Client: The target is an HPt (histidine-containing phosphotransfer) domain-containing protein from Rhodobacterales, possibly just one domain of it: MEDDQIDRGALRKLLALLGNDPAELEDLLSDYYQDAPDLAQRIVDSAARGDVEALRIASHSLKSNARDFGALRLSDLCADLEKECRAGSPRDPQQAAQAIRLAEETARQALSEIEISGLSAESGD

The starting binder is this nanobody: QVKLQQSGGGLVQPGGSLRLSCAASESDIRILFGGWYRQAPGNQRELVATISGSERTNYADSVKGRFTISRDNAKNTVYLQMNNLEPGDTAVYYCNLLIKSELYYIEEYWGQGTQVTVSS

Structure prediction before any mutation:
């Protein structure tokens, strides 16, 4: 499905906001590669122990991080789980957490395959 | 909601110094990129200096050697030290910060502006 692809527009926007310096975007991606698997694991662990508030917080954090880097499917999955947690009763949190874990791996792989130097710069600096 | 508060402008004689500050209002944020811009009356806003999250800096040619951009991550503040000021430095100075927080997407914020006047 094409909906697993990275939104390159999000990455081009970040690059422009970072002064068109690919090294700065690569540093942010390096942080994401460390943080996103940990957030996905917190979602899995919170779901397994039934901790709805911890699940909500971790889902919110991964949703935001994934969206910043254009991982829109992962972000949408996290947003759905967060919404159910806010309602107080996620329907199948362990199944949702496993879907999120897989989507995080897929997004991380897709991000790692993007050549940052090949993104279009918006300015000459 | 993050707000930027600028301080430190004013009137100074040529050859003098000023230090501008730009502080973010929230404590649980990361400044990913910061910049100072300036705008004289009738002109477009122009870049003065930038500082990255890794503290790499860039300067406009007109201010190199005279201005220093820096940051204090504990205070969520970006500074512009302005030395050996010239009348051509007279402008309203604006800070621009790219900020990430766990509660918000990555967003760009602008300070309110501060007047710097270098009188001959």
């Amino acid at each position: 499905m094409e909906d697993d692809q990275i939104d390159r527009g999000a990455l081009r926007k970040l690059l422009a906001l970072l002064g068109n310096d690919p090294a700065e975007l690569e540093d942010l991606l390096s942080d994401y590669y460390q943080d996103a698997p940990d957030l996905a694991q917190r979602i899995v662990d919170s779901a397994a122990r039934g901790d709805v508030e911890a699940l909500r917080i971790a889902s919110h954090s991964l949703k935001s991080n994934a969206r910043d880097f254009g991982a829109l499917r992962l972000s949408d999955l996290c947003a759905d789980l967060e919404k159910e947690c806010r309602a107080g009763s996620p329907r199948d949190p362990q199944q949702a957490a496993q879907a999120i874990r897989l989507a995080e791996e897929t997004a991380r792989q897709a991000l790692s395959e993007i050549e940052i130097s090949g993104l279009s710069a918006e300015s000459g600096d | 909601q993050v707000k930027l508060q600028q301080s430190g402008g004013g009137l100074v004689q040529p050859g003098g110094s000023l230090r501008l500050s730009c502080a973010a209002s929230e404590s649980d944020i990361r400044i990913l990129f910061g910049g100072w811009y300036r705008q004289a009356p009738g002109n477009q806003r122009e870049l003065v200096a930038t500082i990255s999250g890794s503290e790499r800096t860039n300067y406009a040619d007109s201010v190199k050697g005279r201005f220093t951009i820096s940051r204090d991550n504990a205070k969520n503040t970006v500074y512009l030290q302005m030395n050996n000021l010239e009348p051509g430095d007279t402008a309203v100075y604006y800070c621009n910060l790219l900020i990430k927080s766990e509660l918000y997407y990555i967003e760009e914020y602008w300070g309110q502006g501060t007047q710097v006047t270098v009188s001959s």

How does it sit?

Consultant: The structures and outcomes here are all in silico predictions, with nothing measured. Numbering is sequential along each chain, not an antibody scheme.

The nanobody covers a mostly helical surface with leucines and acidic residues. In CDR1, Arg30 forms a salt bridge with target Asp31, while Leu32 and Phe33 rest on target Leu28 and Leu18. In CDR2, Ser52 and Ser54 hydrogen-bond to target Glu24, and Arg56 pairs with target Asp21 and Glu24. CDR3 stretches from the target's Leu14 and Leu17 across to its His60, Asn65 and Asp68.

Client: The first mutant is Leu98→Val in CDR3, where the leucine lies against target Leu17 and Leu18. What happens?

Consultant: It is predicted to improve binding greatly, and becomes the best design so far. Val98 keeps only Leu17, but binder Leu32 now reaches target Leu18, and binder Glu107 pairs with target Lys13. The shorter side chain may let its neighbors settle closer.

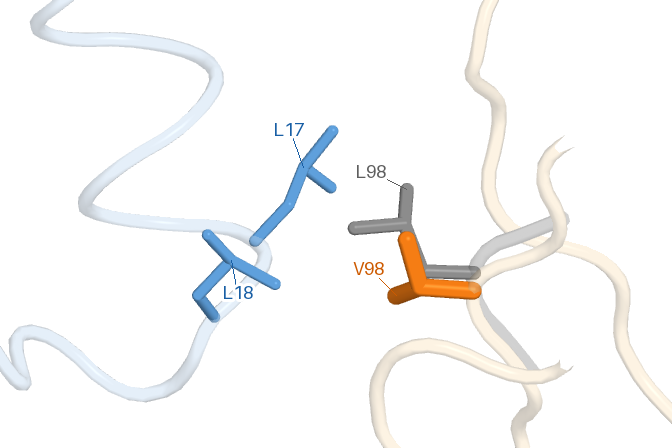
Leu98→Val beside target Leu17 and Leu18, with the old side chain gray, the new one orange and target residues blue. Here and below, any dashes link polar atoms that lie close in one sampled model; a bond that most other predictions lack is treated as absent in the text.

Client: What about Tyr105→Ser? That CDR3 ring covers target Ser64, Arg67 and Asp68.

Consultant: It is computed to be neutral, so Tyr105 stays. The serine only grazes Asp68, which suggests that the ring adds little despite the surface it covers.

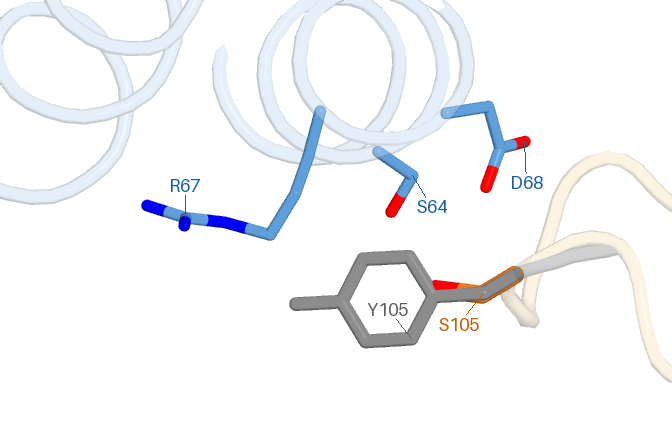
Tyr105→Ser with target Ser64, Arg67 and Asp68.

Client: Take Arg30→Asn, Leu32→Phe and Ser54→His together. The arginine pairs with target Asp31, the leucine touches Leu18 and Leu28, and the serine bonds to Glu24.

Consultant: This mutant is expected to hurt badly and is set aside. Asn30 finds no lasting partner, Phe32 keeps only Leu28, and His54 leans on target Asp27 instead of bonding to Glu24. Losing polar links to the acidic patch is a plausible cause, though the changes can't be separated.

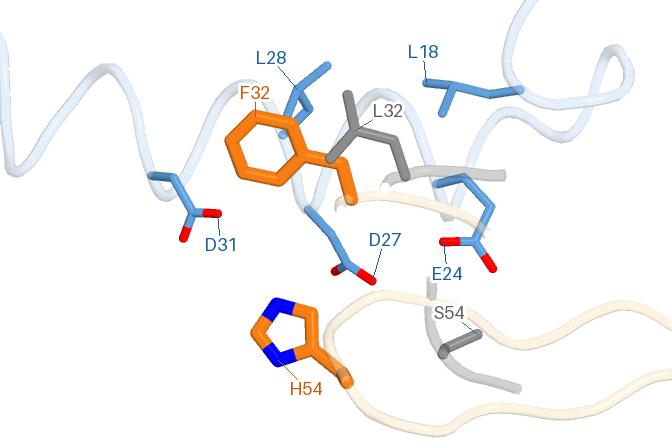
Leu32→Phe and Ser54→His among target Leu18, Glu24, Asp27, Leu28 and Asp31.

Client: And Leu103→Asp in CDR3, where the backbone hydrogen-bonds to target His60?

Consultant: Predicted binding is essentially unchanged, and the change isn't adopted. Asp103 only brushes His60. Since a charge can replace a greasy side chain, this position is probably not a hydrophobic anchor.

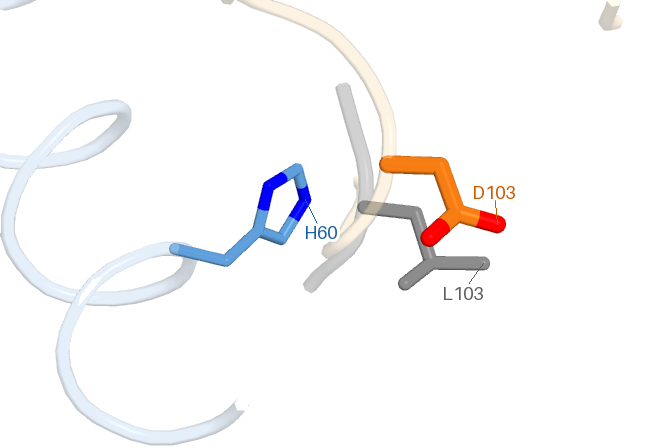
Leu103→Asp next to target His60.

Client: How about Arg30→Thr, Leu103→Ile and Tyr105→Lys? The old residues meet target Asp31, His60 and the Ser64, Arg67 and Asp68 patch, respectively.

Consultant: The combination is computed to be unfavorable, so the Val98 design stands. Thr30 loses the salt bridge, Ile103 hardly reaches His60, and Lys105 lands near target Lys13, a like charge. Binder Lys100 also loses its bond to target Asn65. The missing bridge and the repulsion could both contribute.

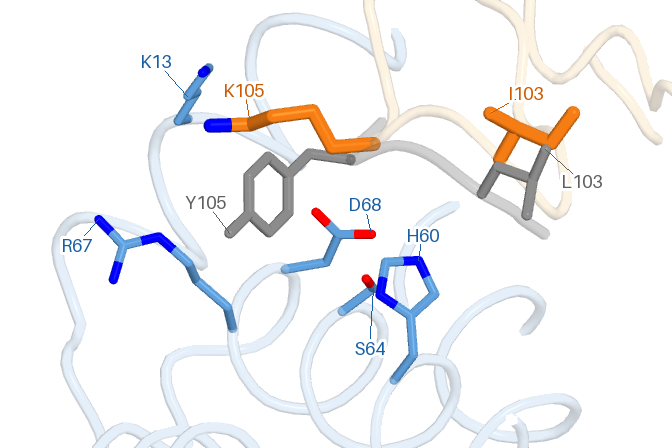
Tyr105→Lys and Leu103→Ile with target Lys13, His60, Ser64, Arg67 and Asp68.

Client: Consider Phe33→Tyr, Gly53→Arg and Arg56→Lys. The phenylalanine lies on target Leu18 and Gly19, the glycine skims Glu24, and the arginine pairs with Asp21.

Consultant: Together they are expected to help, and all three enter the best design so far. Tyr33 keeps the ring's contacts, Arg53 forms a new salt bridge with target Asp31, and Lys56 pairs with Asp21 and Glu24, although binder Glu107 lets go of target Lys13. More positive charge facing the acidic patch is the likely benefit, but no change is isolated.

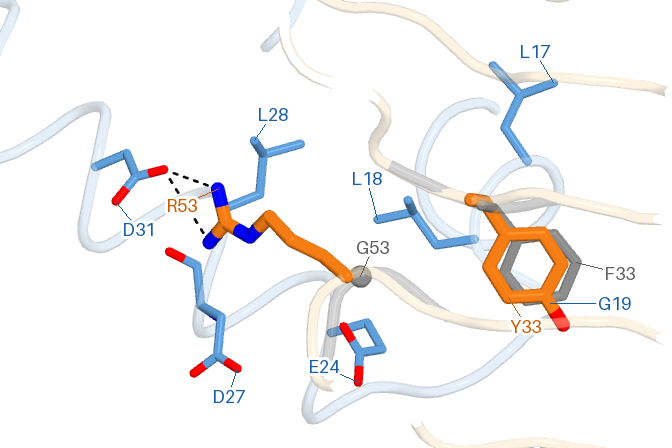
Phe33→Tyr and Gly53→Arg near target Leu18, Gly19, Glu24, Asp27 and Asp31.

Client: What of Glu102→Tyr, Tyr105→Ala and Ile106→Lys in CDR3? Glu102 grazes target Ser61 and Ser64, and Tyr105 covers Ser64, Arg67 and Asp68. Ile106 touches Leu14 and Asp68, bonding to the latter through its backbone.

Consultant: They are predicted to impair binding severely, and none is kept. The pose shifts: Tyr102 makes a backbone bond to target Arg42, Ala105 moves to Asp35 and Leu39, and Lys106 pairs with Asp68 but leaves Leu14. Binder Arg30 loses target Asp31, and binder Val98 loses target Leu17. The new contacts seem a poor trade for the original seating.

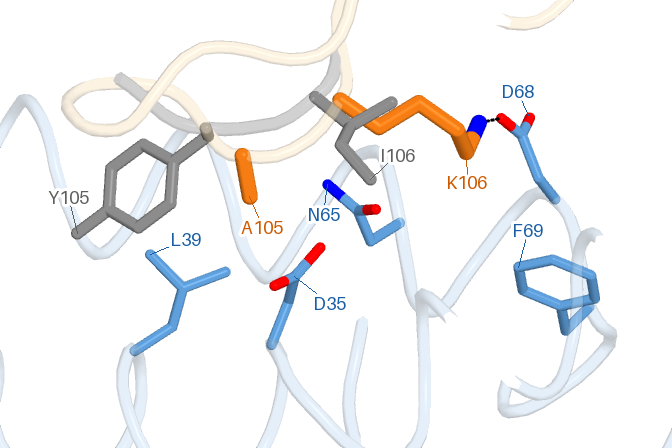
Ile106→Lys and Tyr105→Ala, with the old binder laid onto the new pose, near target Asp35, Leu39, Asn65, Asp68 and Phe69.

Client: And Tyr105→Ser again, now with Arg53 present? The ring still lies over target Ser64, Arg67 and Asp68.

Consultant: Once more it is expected neither to help nor to hurt, and isn't taken up. Ser105 makes only glancing contact with Ser64 and Asp68, so the ring looks dispensable here too.

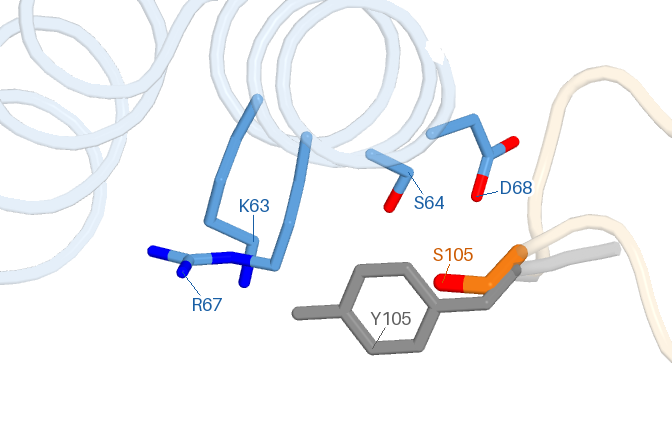
Tyr105→Ser beside target Lys63, Ser64, Arg67 and Asp68.

Client: Suppose Ser101→Gly, Leu103→Asp and Tyr105→Ser come together. Ser101 has no stable partner, Leu103 rests on target His60 with a backbone bond, and Tyr105 sits as before.

Consultant: That is computed to be favorable, giving a new best design so far. Gly101 has no stable partner either, Asp103 hydrogen-bonds to His60, and Ser105 lies lightly on Ser64 and Asp68. Elsewhere, binder Tyr104 gains target Asp35 and Leu39, and binder Lys100 trades target Asn65 for a salt bridge with Asp35. Glycine's flexibility may let the loop resettle. The other two changes were neutral singly, but glycine is never tried alone, so the credit stays with the set.

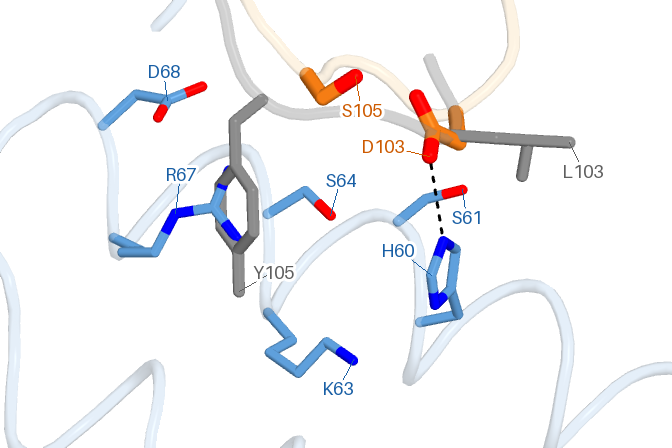
Tyr105→Ser and Leu103→Asp along target His60, Ser61, Ser64, Arg67 and Asp68.

Client: Now Ser54→Thr, Tyr104→Asp and Ile106→Leu. Ser54 bonds to target Glu24, and Tyr104 lies among Asp35, Leu39, Ser61 and Asn65. Ile106 touches Leu14 and Leu28, with its backbone bond to Asp68.

Consultant: A large impairment of binding is predicted, so these are dropped. Thr54 loses the Glu24 bond, Asp104 holds only Ser61, and Leu106 keeps only Leu14. Binder Lys100 swaps target Asp35 back for Asn65. Aspartate probably can't fill the ring's space and may be repelled by Asp35, but all three positions lose contacts.

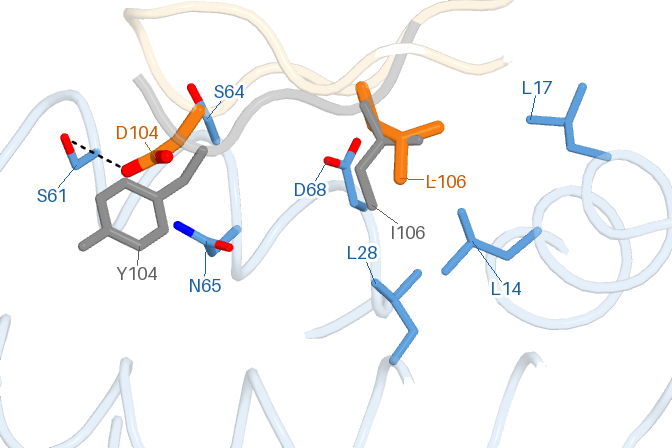
Tyr104→Asp and Ile106→Leu with target Leu14, Leu28, Ser61, Asn65 and Asp68.

Client: How does Tyr33→Leu with Arg53→Gly and Tyr104→His fare? Tyr33 covers target Leu18 and Gly19, Arg53 now bridges to Asp27 and Asp31, and Tyr104 sits as just described.

Consultant: It is expected to hurt and isn't carried forward. Leu33 keeps only Leu18, Gly53 gives up the salt bridges, and His104 retains the tyrosine's partners apart from Ser61. The lost charge pairing is a reasonable suspect, though the smaller side chains at 33 and 104 may share the blame.

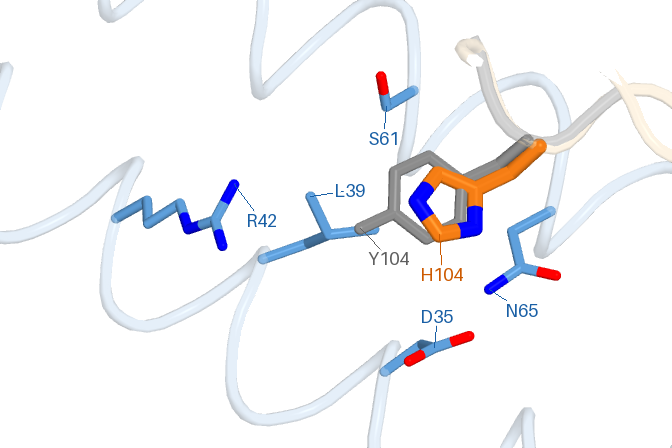
Tyr104→His amid target Asp35, Leu39, Arg42, Ser61 and Asn65.

Client: What does Val98→Ile do, given that the valine touches target Leu17?

Consultant: The computed effect is negligible, and Val98 remains. Ile98 touches the same leucine, and binder Arg30 gains a salt bridge with target Asp35 to no evident benefit. Valine and isoleucine both branch at the beta carbon, so shape may explain their edge over leucine better than size does.

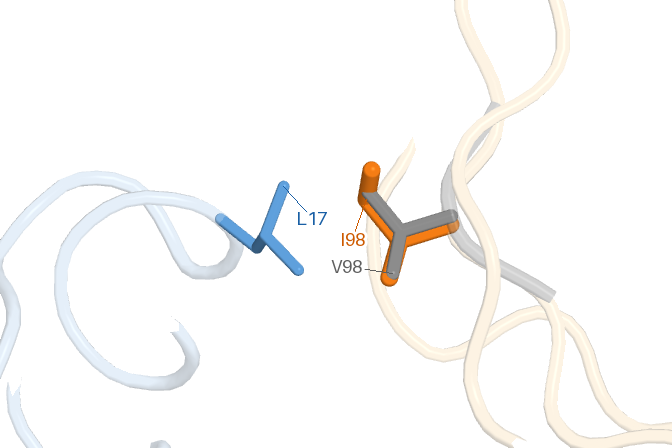
Val98→Ile against target Leu17.

Client: Take Leu32→Met, Ser52→Ile and Arg53→Glu. Leu32 rests on target Leu28, Ser52 bonds to Glu24, and Arg53 pairs with Asp27 and Asp31.

Consultant: This mutant is computed to be strongly unfavorable and is discarded. Met32 still meets Leu28, but Ile52 can't bond to Glu24, binder Ser54 loses that bond too, and Glu53 puts a negative charge near Asp31. Repulsion and lost hydrogen bonds at the acidic patch probably act together.

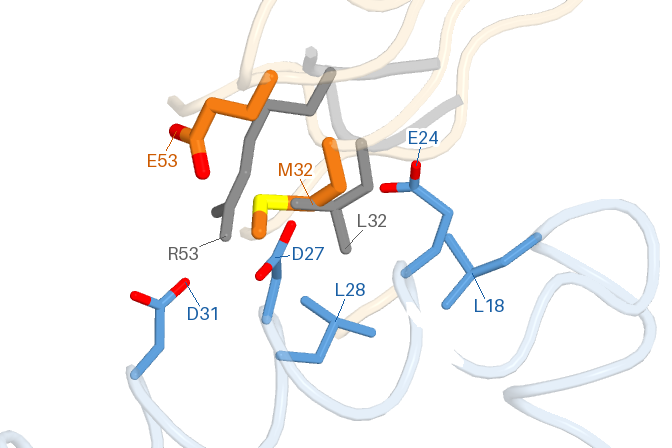
Arg53→Glu and Leu32→Met near target Leu18, Glu24, Asp27, Leu28 and Asp31.

Client: And Tyr104→Phe, at the ring lying among target Asp35, Leu39, Ser61 and Asn65?

Consultant: No real difference in binding is predicted, so tyrosine stays. Phe104 keeps all the same partners, which suggests that the ring makes the contact and the hydroxyl is optional.

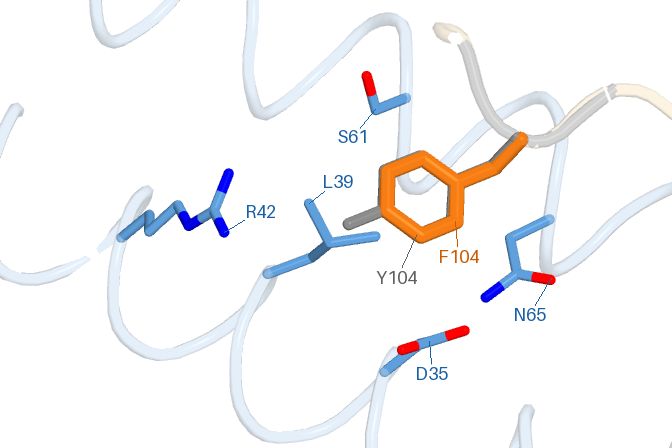
Tyr104→Phe with target Asp35, Leu39, Arg42, Ser61 and Asn65.

Client: What about Leu32→Ala, Tyr33→Ile and Arg53→Tyr? They replace the residues on target Leu28, on Leu18 and Gly19, and on Asp27 and Asp31.

Consultant: They are expected to hurt considerably, leaving the best design so far unchanged. Ala32 scarcely reaches the leucines, Ile33 loses Gly19, and Tyr53 forms no salt bridge. Binder Ser54 also loses its bond to target Glu24. Binder Lys100 picks up target Asp31, apparently too little to offset thinner packing and the missing arginine.

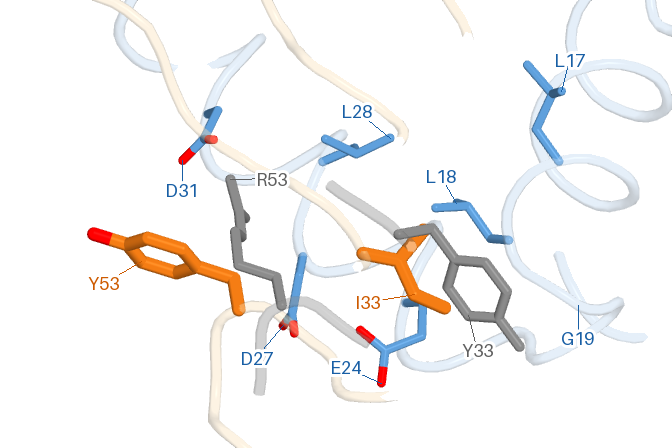
Tyr33→Ile and Arg53→Tyr by target Leu18, Gly19, Glu24, Asp27 and Asp31.

Client: How about Ile106→Val? The isoleucine touches target Leu14 and Leu28, and its backbone bonds to Asp68.

Consultant: It is computed to be about even, and Ile106 is retained. Val106 loses Leu28 but keeps Leu14 and the backbone bond, so those may be the contacts that count.

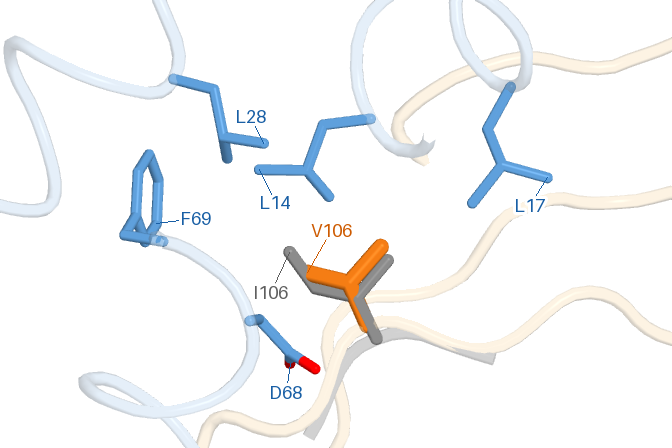
Ile106→Val with target Leu14, Leu17, Leu28, Asp68 and Phe69.

Client: And Tyr33→Ile, Arg53→Ser and Asp103→Thr? Tyr33 lies on target Leu18 and Gly19, Arg53 pairs with Asp27 and Asp31, and Asp103 bonds to His60.

Consultant: The set is predicted to impair binding sharply and isn't kept. Ile33 holds only Leu18, Ser53 exchanges the salt bridges for a hydrogen bond to target Glu24, and Thr103 still bonds to His60, through its backbone. The first two changes look the likelier causes, but the ring at 33 is only ever removed along with Arg53, so their shares are unknown.

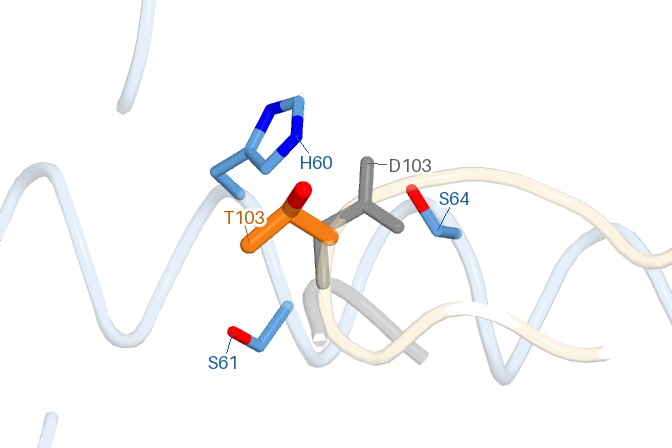
Asp103→Thr beside target His60, Ser61 and Ser64.

Client: Which design is best overall?

Consultant: The one carrying Phe33→Tyr, Gly53→Arg, Arg56→Lys, Leu98→Val, Ser101→Gly, Leu103→Asp and Tyr105→Ser. It is predicted to bind far better than the start, with a confidently modelled interface: QVKLQQSGGGLVQPGGSLRLSCAASESDIRILYGGWYRQAPGNQRELVATISRSEKTNYADSVKGRFTISRDNAKNTVYLQMNNLEPGDTAVYYCNLVIKGEDYSIEEYWGQGTQVTVSS

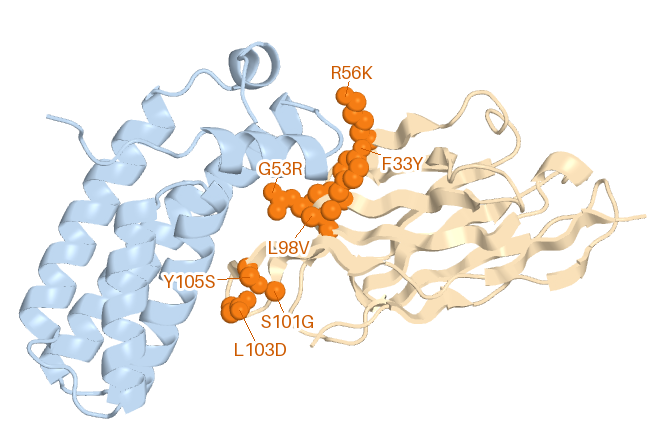
The final complex, with the target pale blue, the binder pale orange and side chains that differ from the start as orange spheres.

Client: So what does this target want from a binder?

Consultant: The predictions favor positive charge facing its acidic residues: binder Arg30 and Arg53 at target Asp31 and Asp27, Lys56 at Asp21, and Lys100 at Asp35. Small hydrogen-bonding serines at binder positions 52 and 54 suit target Glu24.

Against the target's leucines, they favor Leu32, an aromatic ring at 33, and valine or isoleucine at 98 and 106, with the backbone bond from 106 to target Asp68 intact. Tyrosine or phenylalanine at 104 fits by target Leu39, in a loop carrying Gly101, Asp103 and Ser105.

They disfavor removing the arginines at 30 and 53, enlarging the serines at 52 and 54, putting acids at 53 or 104, and putting lysine at 105 or 106. Those warnings come from combined changes, so they are less certain than the single-change preference for a beta-branched residue at 98.